# Nanobody substitutions against a Thiothrix DnaK suppressor-like protein

A lone tryptophan sits on a helix at the center of this binding site, with a lysine on a neighboring helix and an acidic loop between the two. The target is a DnaK suppressor protein-like N-terminal domain-containing protein from Thiothrix, and the binder is a 116-residue nanobody, numbered sequentially rather than by an antibody scheme. All structures and effects come from comparing predicted interfaces, and none is measured.

Target sequence: MNNQTRQPATRAELEALETELVKREQKLVADLQGTHDKDLEEQAIERQTDEVWDALLIQTRNELAEVRAALLRLQ

Starting binder: QLQLVESGGGLVQAGGSLRLSCTASGSYTNIGWFRQGPGKEREFVAVILVDVGFTYYVDSVKGRFTISRDNAKNTLYLQMNSLKSEDTAVYYCAAKGPDGSSRFYWGKGTRVTVSS

Computed backbone of the complex, before any changes:
Amino acid sequence: MNNQTRQPATRAELEALETELVKREQKLVADLQGTHDKDLEEQAIERQTDEVWDALLIQTRNELAEVRAALLRLQ
Amino acid sequence: QLQLVESGGGLVQAGGSLRLSCTASGSYTNIGWFRQGPGKEREFVAVILVDVGFTYYVDSVKGRFTISRDNAKNTLYLQMNSLKSEDTAVYYCAAKGPDGSSRFYWGKGTRVTVSS
């Protein structure tokens, strides 16, 4: 267990994290929509990298929802 | 065309450490490591999303592996500590170019063997 002694996150810290998560989400979406060179790539490898990026995107959106819920509690 | 050259693989005892290197010939937006163990599919290990400063690891290596870069040498590292027999694989460096393509460019790989 990583027991990190933390103070509660401030509004400013949560807003900075929200900004970072939005940038990360936008990056992951763009990566998943990029043009593929289908003629020269193995389908299994391409599918596996897309699966990793999909999982990262889902994780990023979950973290963003948590940060936004925390920001709402501070209103 | 982005070219990637891995080095640093070898034979190591369980519990030991090894550092892999990957030198890139050009610019990239994502760079990371994948590995393929005997009889297994290639699997993700770790990546740096350079544009957003984000680093991500597969759960099985968290706390044991550290990915890092030396920008002056255009070189990616994977520091592997507390190695296990399950880490035996060919390790591949992979990177995306900056041109909006989803294509990964791959190195030829470097073999890591962890003996028990």
């Amino acid at each position: 267990m990583n027991n990190q002694t933390r103070q509660p996150a401030t509004r400013a810290e949560l807003e900075a994290l929200e900004t970072e998560l939005v940038k990360r989400e936008q990056k992951l979406v763009a990566d998943l929509q990029g043009t593929h060179d289908k003629d020269l790539e193995e389908q299994a490898i391409e599918r596996q990298t897309d699966e990793v990026w999909d999982a990262l995107l889902i994780q990023t959106r979950n973290e963003l929802a948590e940060v936004r819920a925390a920001l709402l509690r501070l209103q | 065309q982005l070219q990637l050259v891995e080095s640093g693989g070898g034979l190591v005892q369980a519990g030991g450490s090894l550092r892999l290197s990957c030198t890139a010939s050009g610019s990239y937006t994502n760079i990371g490591w994948f590995r393929q163990g005997p009889g297994k599919e290639r699997e993700f290990v770790a990546v740096i999303l350079v544009d957003v400063g984000f680093t991500y690891y597969v759960d099985s290596v968290k706390g044991r592996f550290t990915i890092s870069r030396d920008n002056a040498k255009n070189t990616l590292y994977l520091q592997m500590n507390s190695l296990k027999s399950e880490d035996t694989a060919v390790y591949y460096c992979a990177a995306k170019g900056p041109d909006g393509s989803s294509r990964f460019y791959w190195g030829k790989g470097t073999r890591v063997t962890v003996s028990s």

At the start, binder Asn30, Val47, Leu49 and Phe104 surround target Trp53, while binder Thr29, Asn30 and Asp51 make polar contacts with target Lys27. Each design is built from and compared with the baseline, the best binder so far.

## 1. Positions 49 and 51

The binder receives phenylalanine in place of Leu49 and lysine in place of Asp51. The predicted outcome for binding is a steep decline. In the baseline, the leucine rests against target Lys27 and Trp53, and the aspartate pairs with that lysine. The variant cannot be placed reliably, so charge repulsion and crowding are only plausible causes.

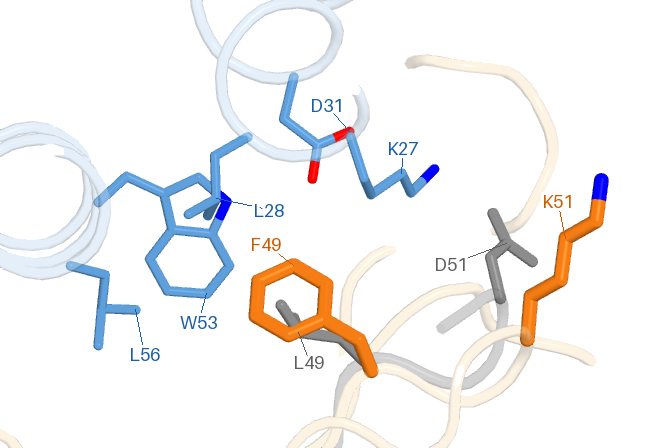
Phenylalanine in place of Leu49 and lysine in place of Asp51, with old side chains gray, new ones orange, and target residues including Lys27 and Trp53 blue. Dashes in these pictures mark polar contacts in a single prediction; only those that persist from model to model count as bonds in the text.

## 2. Positions 54 and 56

Within the binder, tyrosine in place of Phe54 with methionine in place of Tyr56 decreases predicted affinity. Position 54 still meets target Arg24, position 56 still meets target Leu56, and binder Leu49 adds target Leu28. These contacts do not explain the loss.

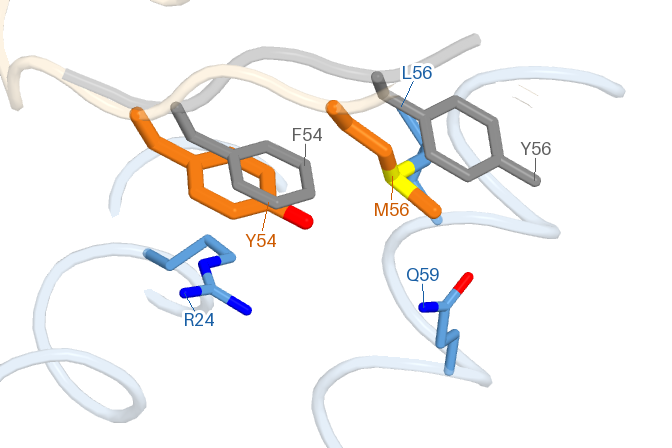
Tyrosine in place of Phe54 and methionine in place of Tyr56, near target Arg24, Leu56 and Gln59.

## 3. Positions 56 and 100

Introducing phenylalanine in place of Tyr56 and glutamine in place of Gly100 keeps predicted affinity about level. The new ring reaches target Val52 as well as Leu56, while position 100 stays at the fringe, near target Gly34. Binder Phe54 gains target Leu56, but binder Asn30 slips off target Trp53. Neither substitution is carried forward.

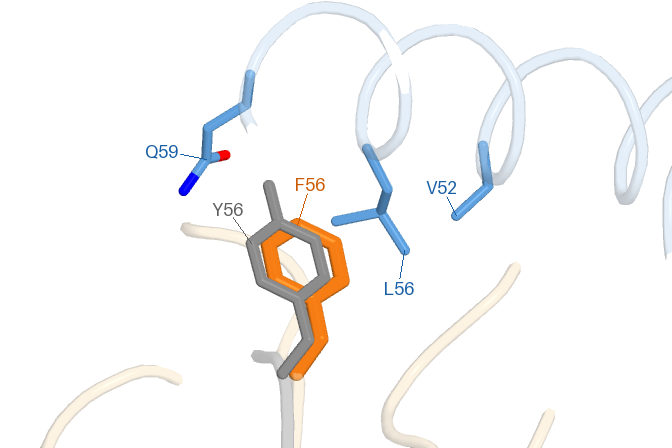
Phenylalanine in place of Tyr56, beside target Val52, Leu56 and Gln59.

## 4. Positions 49 and 56

The binder takes aspartate in place of Leu49 and arginine in place of Tyr56. The computed result is a large decline in binding. The old side chains cover target Lys27, Trp53 and Leu56, and no dependable complex emerges with the new ones. Charged groups probably suit this largely nonpolar patch poorly.

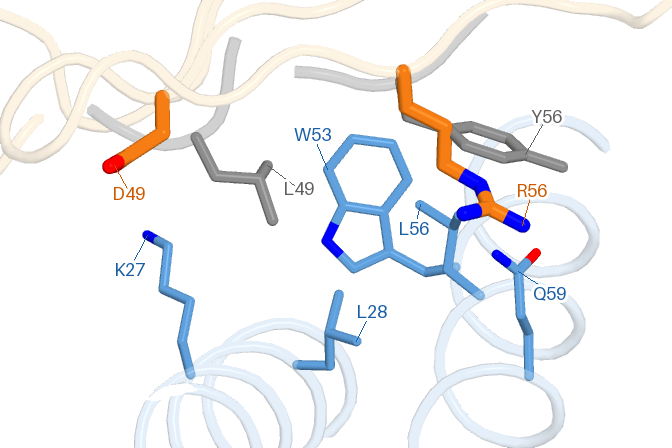
Aspartate in place of Leu49 and arginine in place of Tyr56, laid onto the baseline pose near target Lys27, Trp53 and Leu56.

## 5. Position 103

Within the binder, histidine in place of Arg103 leaves modelled affinity essentially unaltered. The arginine only grazes target Asp37 and Leu40, and the histidine is similarly loose near target Thr35, Asp37, Glu42 and Glu46. Binder Asn30 and Phe104 lose their packing against target Trp53 at no evident cost. The baseline keeps Arg103.

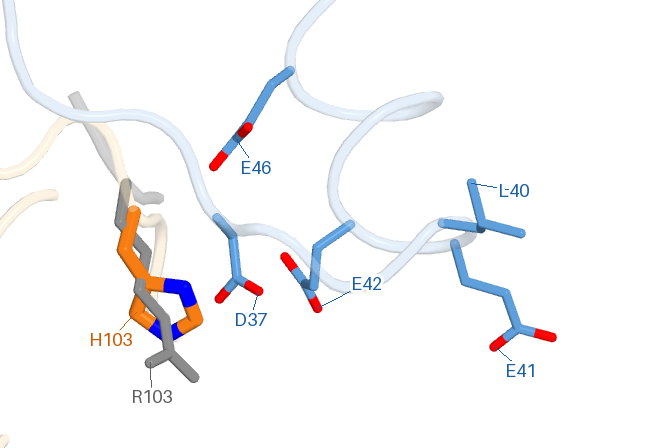
Histidine in place of Arg103, near target Asp37, Leu40, Glu42 and Glu46.

## 6. Positions 29 and 30

Introducing aspartate in place of Thr29 and methionine in place of Asn30 sharply lowers predicted affinity. Both original residues, in the binder's first variable loop, hydrogen-bond to target Lys27, and the asparagine also bonds to target Asp31. The variant has no trustworthy placement. Methionine's inability to replace those bonds may contribute.

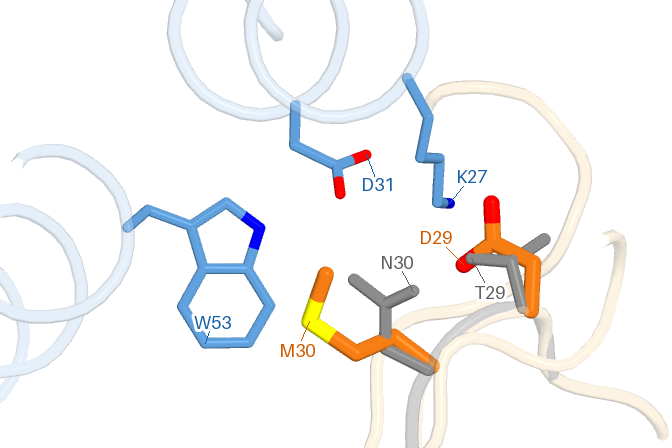
Aspartate in place of Thr29 and methionine in place of Asn30, laid onto the baseline pose near target Lys27, Asp31 and Trp53.

## 7. Position 101

The binder receives aspartate in place of Ser101. The predicted outcome for binding is a decline. The serine brushes target Gly34, whereas the aspartate finds no lasting partner. Binder Ser102 gains a hydrogen bond to the backbone of target Thr35, and binder Lys96 loses one to that of target Asp31. Extra negative charge may be unwelcome beside this acidic loop.

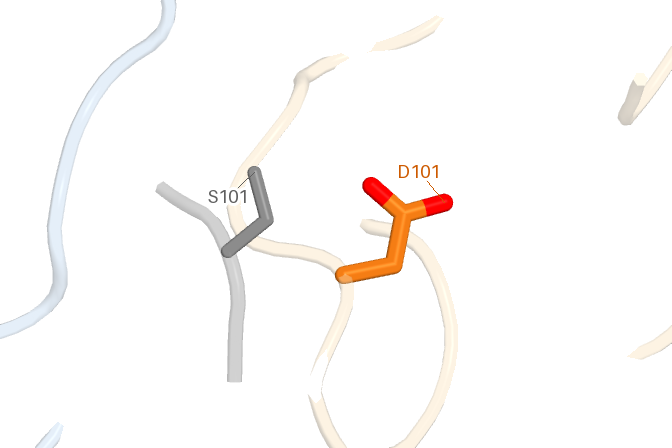
Aspartate in place of Ser101, with the old binder laid onto the new pose and no target residue close enough to draw.

## 8. Position 102

Within the binder, arginine in place of Ser102 increases predicted affinity. The serine reaches only target Gly34. The arginine lies along target Leu32, Gly34, Thr35 and His36, hydrogen-bonds to this stretch, and forms a salt bridge with target Asp50. Its reach and charge appear to outweigh the loss of binder Lys96's bonds to target Asp31. This design becomes the baseline.

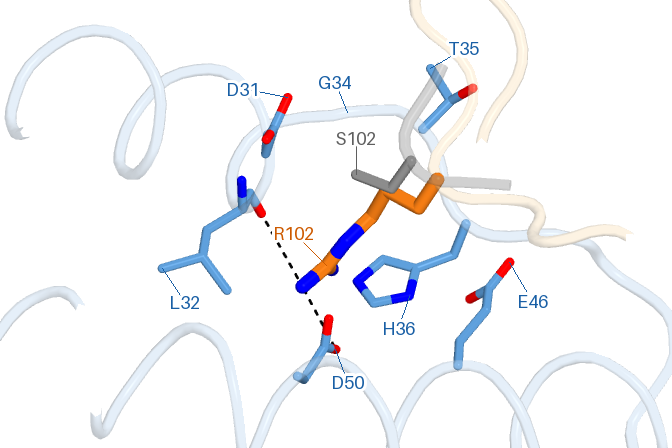
Arginine in place of Ser102, among target Leu32, Gly34, Thr35, His36 and Asp50.

## 9. Position 30

Introducing threonine in place of Asn30 lowers computed affinity. Threonine keeps the hydrogen bond to target Lys27 and the contact with target Trp53, but misses target Asp31. Asparagine's longer amide probably matters because it bridges the lysine and the aspartate. A renewed bond from binder Thr29 to target Lys27 does not make up the difference.

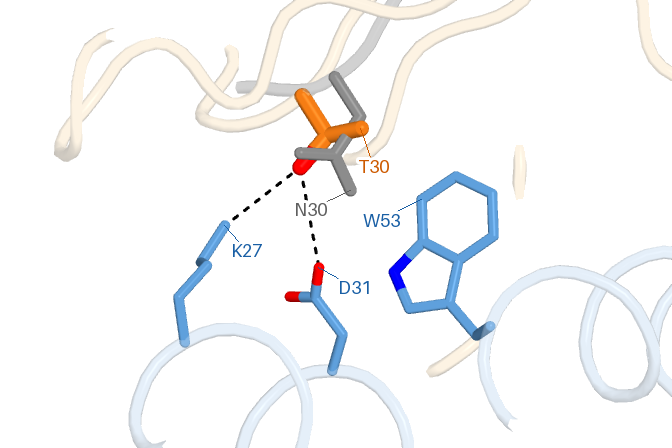
Threonine in place of Asn30, beside target Lys27, Asp31 and Trp53.

## 10. Positions 30 and 101

The binder takes methionine in place of Asn30 and aspartate in place of Ser101. The expected result is much weaker binding. The substitutions remove the amide that bonds to target Lys27 and Asp31 and a serine that skims target Thr35. As with the earlier methionine at position 30, no reliable arrangement is found, though neither design isolates it.

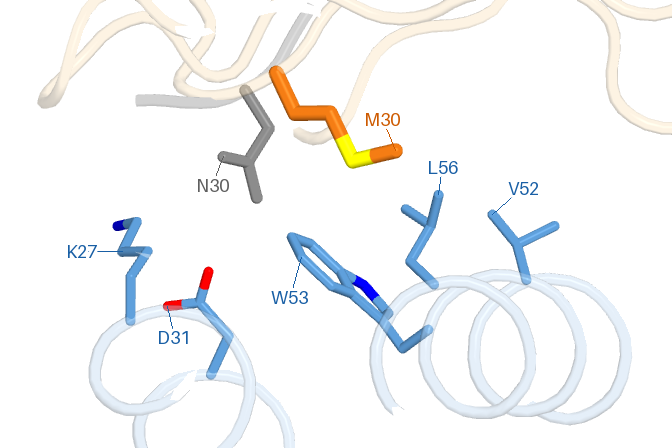
Methionine in place of Asn30, near target Lys27, Asp31 and Trp53.

## 11. Positions 29 and 104

Within the binder, valine in place of Thr29 with tryptophan in place of Phe104 increases modelled affinity. Local contacts do not show why: position 29 stays marginal to target Lys27, and the tryptophan sits more loosely on target Thr49 and Trp53 than the phenylalanine does. The gain may lie in the framework, where binder Phe34 and Arg42 now meet target Ile45 and binder Phe44 makes a backbone hydrogen bond to target Gln48. Both substitutions enter the baseline.

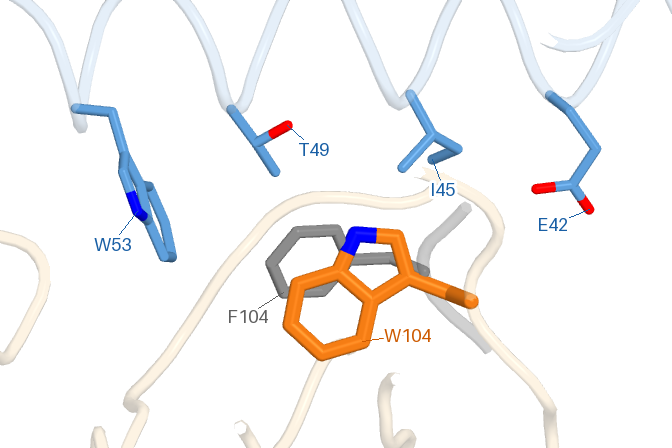
Tryptophan in place of Phe104, near target Glu42, Ile45, Thr49 and Trp53.

## 12. Positions 49 and 51

Introducing histidine in place of Leu49 and proline in place of Asp51 greatly lowers predicted affinity. The leucine against target Trp53 gives way to a more polar ring, and proline cannot pair with target Lys27. Proline may also distort the binder's loop, but the complex is too uncertain to tell.

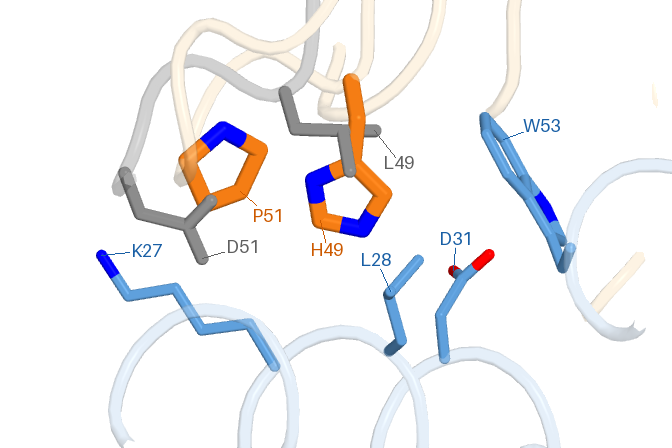
Histidine in place of Leu49 and proline in place of Asp51, near target Lys27, Leu28 and Trp53.

## 13. Position 51

The binder receives asparagine in place of Asp51. The computed outcome for binding is a decline. The similarly sized amide still leans on target Lys27 but forms no salt bridge, which suggests that the charge itself matters. The framework contacts gained in design 11 also lapse, while binder Lys96 pairs again with target Asp31.

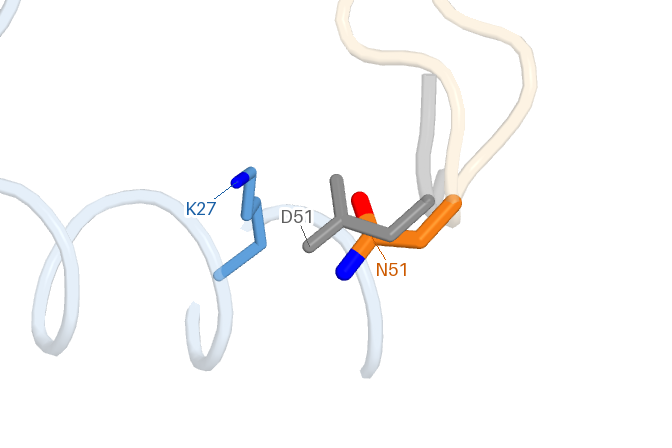
Asparagine in place of Asp51, beside target Lys27.

## 14. Positions 51 and 56

Within the binder, isoleucine in place of Asp51 with alanine in place of Tyr56 decreases expected affinity. The isoleucine loses hold of target Lys27, and the small alanine keeps target Leu56 but falls short of target Val52. Either loss could contribute. The framework and Lys96 change as in design 13, and binder Leu49 picks up target Leu28.

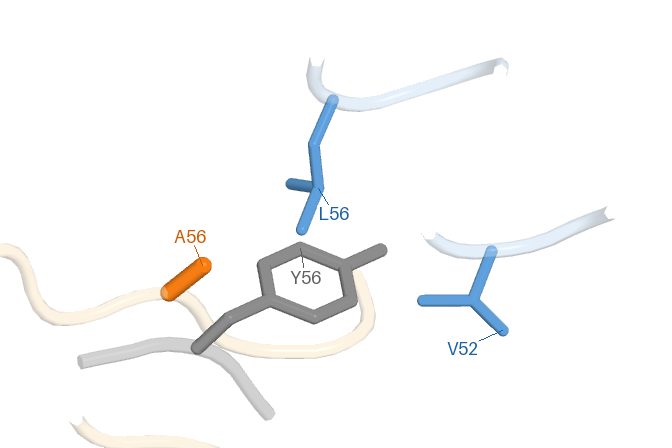
Alanine in place of Tyr56, beside target Val52 and Leu56.

## 15. Positions 30 and 102

Introducing phenylalanine in place of Asn30 and histidine in place of Arg102 lowers predicted affinity by a wide margin. The phenylalanine lies against target Leu28, Asp31 and Trp53 without the asparagine's hydrogen bonds. The histidine still follows the target loop but lacks the salt bridge to target Asp50. Packing seems a poor substitute for these polar pairings.

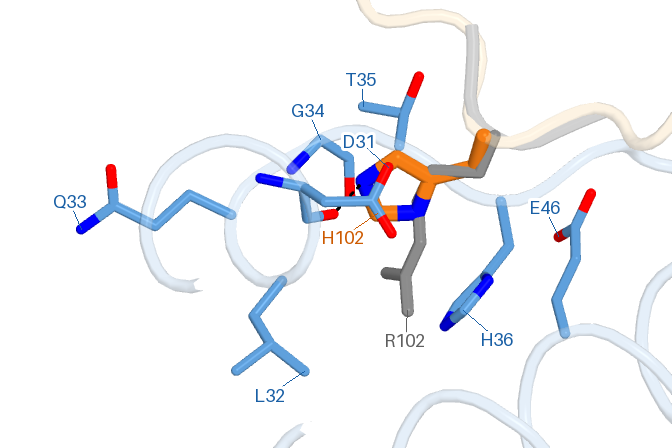
Histidine in place of Arg102, among target Asp31, Gly34, Thr35, His36 and Glu46.

## 16. Positions 102 and 104

The binder takes serine in place of Arg102 and phenylalanine in place of Trp104, restoring both starting residues. The modelled result is weaker binding. The serine holds only the backbone of target Thr35, giving up the loop packing and target Asp50. The phenylalanine settles onto target Thr49 and Trp53, but the framework contacts from design 11 disappear. The loss fits the value of arginine in design 8.

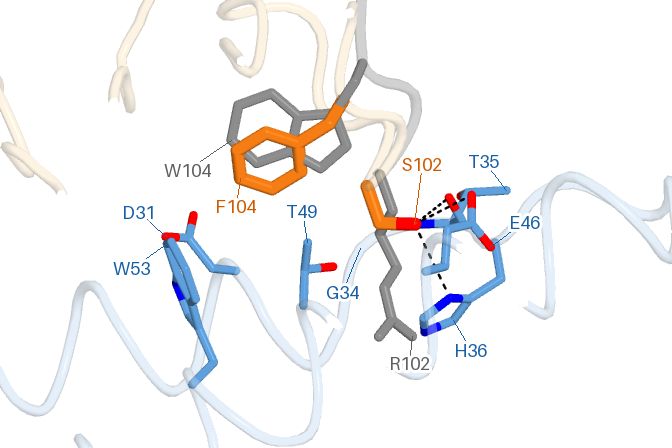
Serine in place of Arg102 and phenylalanine in place of Trp104, near target Thr35, His36, Thr49 and Trp53.

## 17. Positions 56 and 96

Within the binder, phenylalanine in place of Tyr56 with glutamine in place of Lys96 increases predicted affinity. Position 56 keeps target Val52 and Leu56, and the glutamine just reaches target Trp53, where the lysine has no stable partner. Binder Arg102 trades hydrogen bonds to target Leu32 and His36 for packing against target Asp31 and Trp53. Binder Arg103 adds a backbone hydrogen bond to target Glu46, while binder Phe34 leaves target Thr49. A resettling of the binder's third variable loop may explain the gain, though neither substitution is tested alone. Both join the baseline.

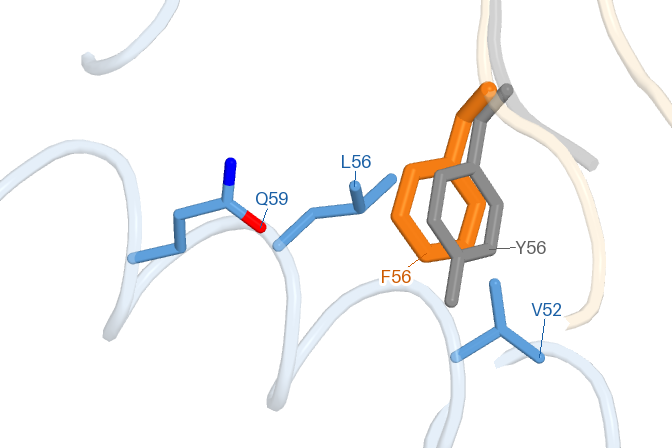
Phenylalanine in place of Tyr56, beside target Val52, Leu56 and Gln59.

## 18. Positions 51 and 104

Introducing phenylalanine in place of Asp51 and isoleucine in place of Trp104 steeply lowers computed affinity. In this baseline the aspartate pairs with target Lys27, and the tryptophan hydrogen-bonds to target Thr49 and rests against target Trp53. The variant finds no convincing position, perhaps because neither new side chain can make those polar contacts.

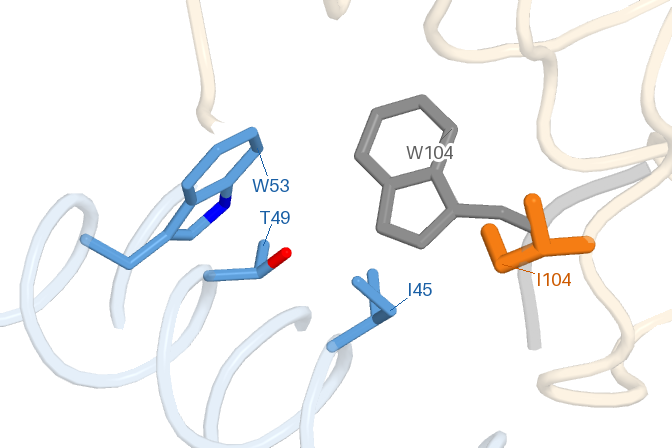
Isoleucine in place of Trp104, laid onto the baseline pose near target Ile45, Thr49 and Trp53.

## 19. Positions 102 and 103

The binder receives glutamine in place of Arg102 and glycine in place of Arg103. The predicted outcome for binding is a decline. The arginines' salt bridges, to target Asp50 and Asp37 respectively, both vanish. The glutamine meets only target Ala30 and Asp31, and the glycine holds nothing steadily. The binder shifts, its Asn30 leaving target Lys27 and Asp31 for target Arg24, which suggests that the arginines help to position it.

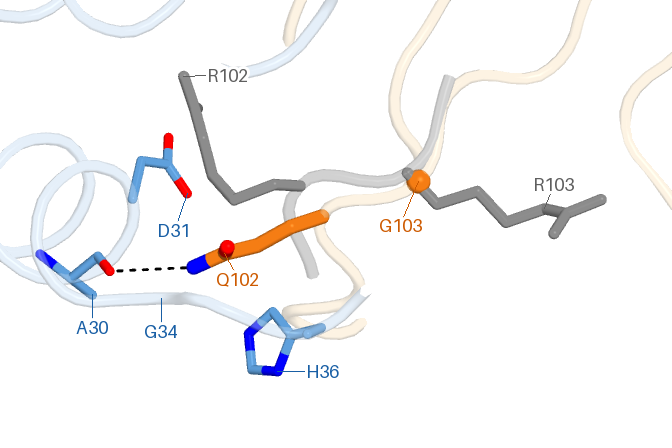
Glutamine in place of Arg102 and glycine in place of Arg103, with the old binder laid onto the new pose near target Ala30, Asp31, Gly34 and His36.

## What this target wants from a binder

Design 17 is the best overall, with far better predicted binding than the start. It carries Val29, Phe56, Gln96, Arg102 and Trp104, and its interface is modelled with confidence.

Final binder: QLQLVESGGGLVQAGGSLRLSCTASGSYVNIGWFRQGPGKEREFVAVILVDVGFTFYVDSVKGRFTISRDNAKNTLYLQMNSLKSEDTAVYYCAAQGPDGSRRWYWGKGTRVTVSS

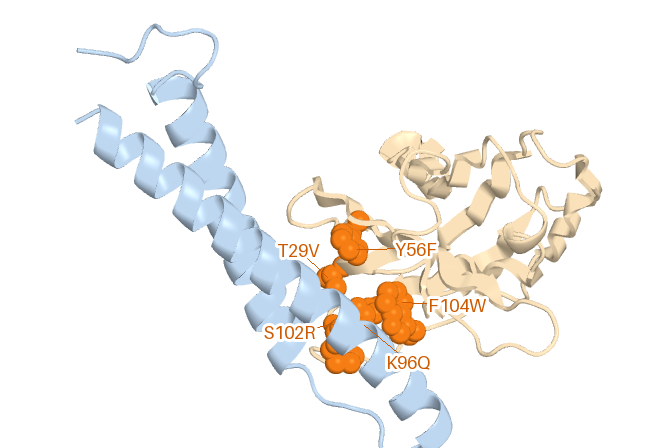
The whole final complex, with the target pale blue, the binder pale orange, and side chains that differ from the start as orange spheres.

The predictions favor a nonpolar center bordered by well-matched polar groups. At the center, binder Val47, Leu49 and Trp104 cover target Trp53, while binder Phe44, Phe54 and Phe56 between them cover target Val52 and Leu56. Every baseline has leucine at position 49 and aromatic rings at 56 and 104, although these positions are only ever changed alongside another.

Single substitutions give the clearest guidance at the border. The predictions favor arginine at binder position 102, to follow the target loop and reach target Asp50; aspartate at 51, to pair with target Lys27; and asparagine at 30, to bridge target Lys27 and Asp31. They disfavor replacing these polar partners, even with side chains that still pack, and adding an acid at binder position 101. Paired substitutions also suggest avoiding polar or bulkier residues at binder position 49, and small, flexible or charged ones at 56.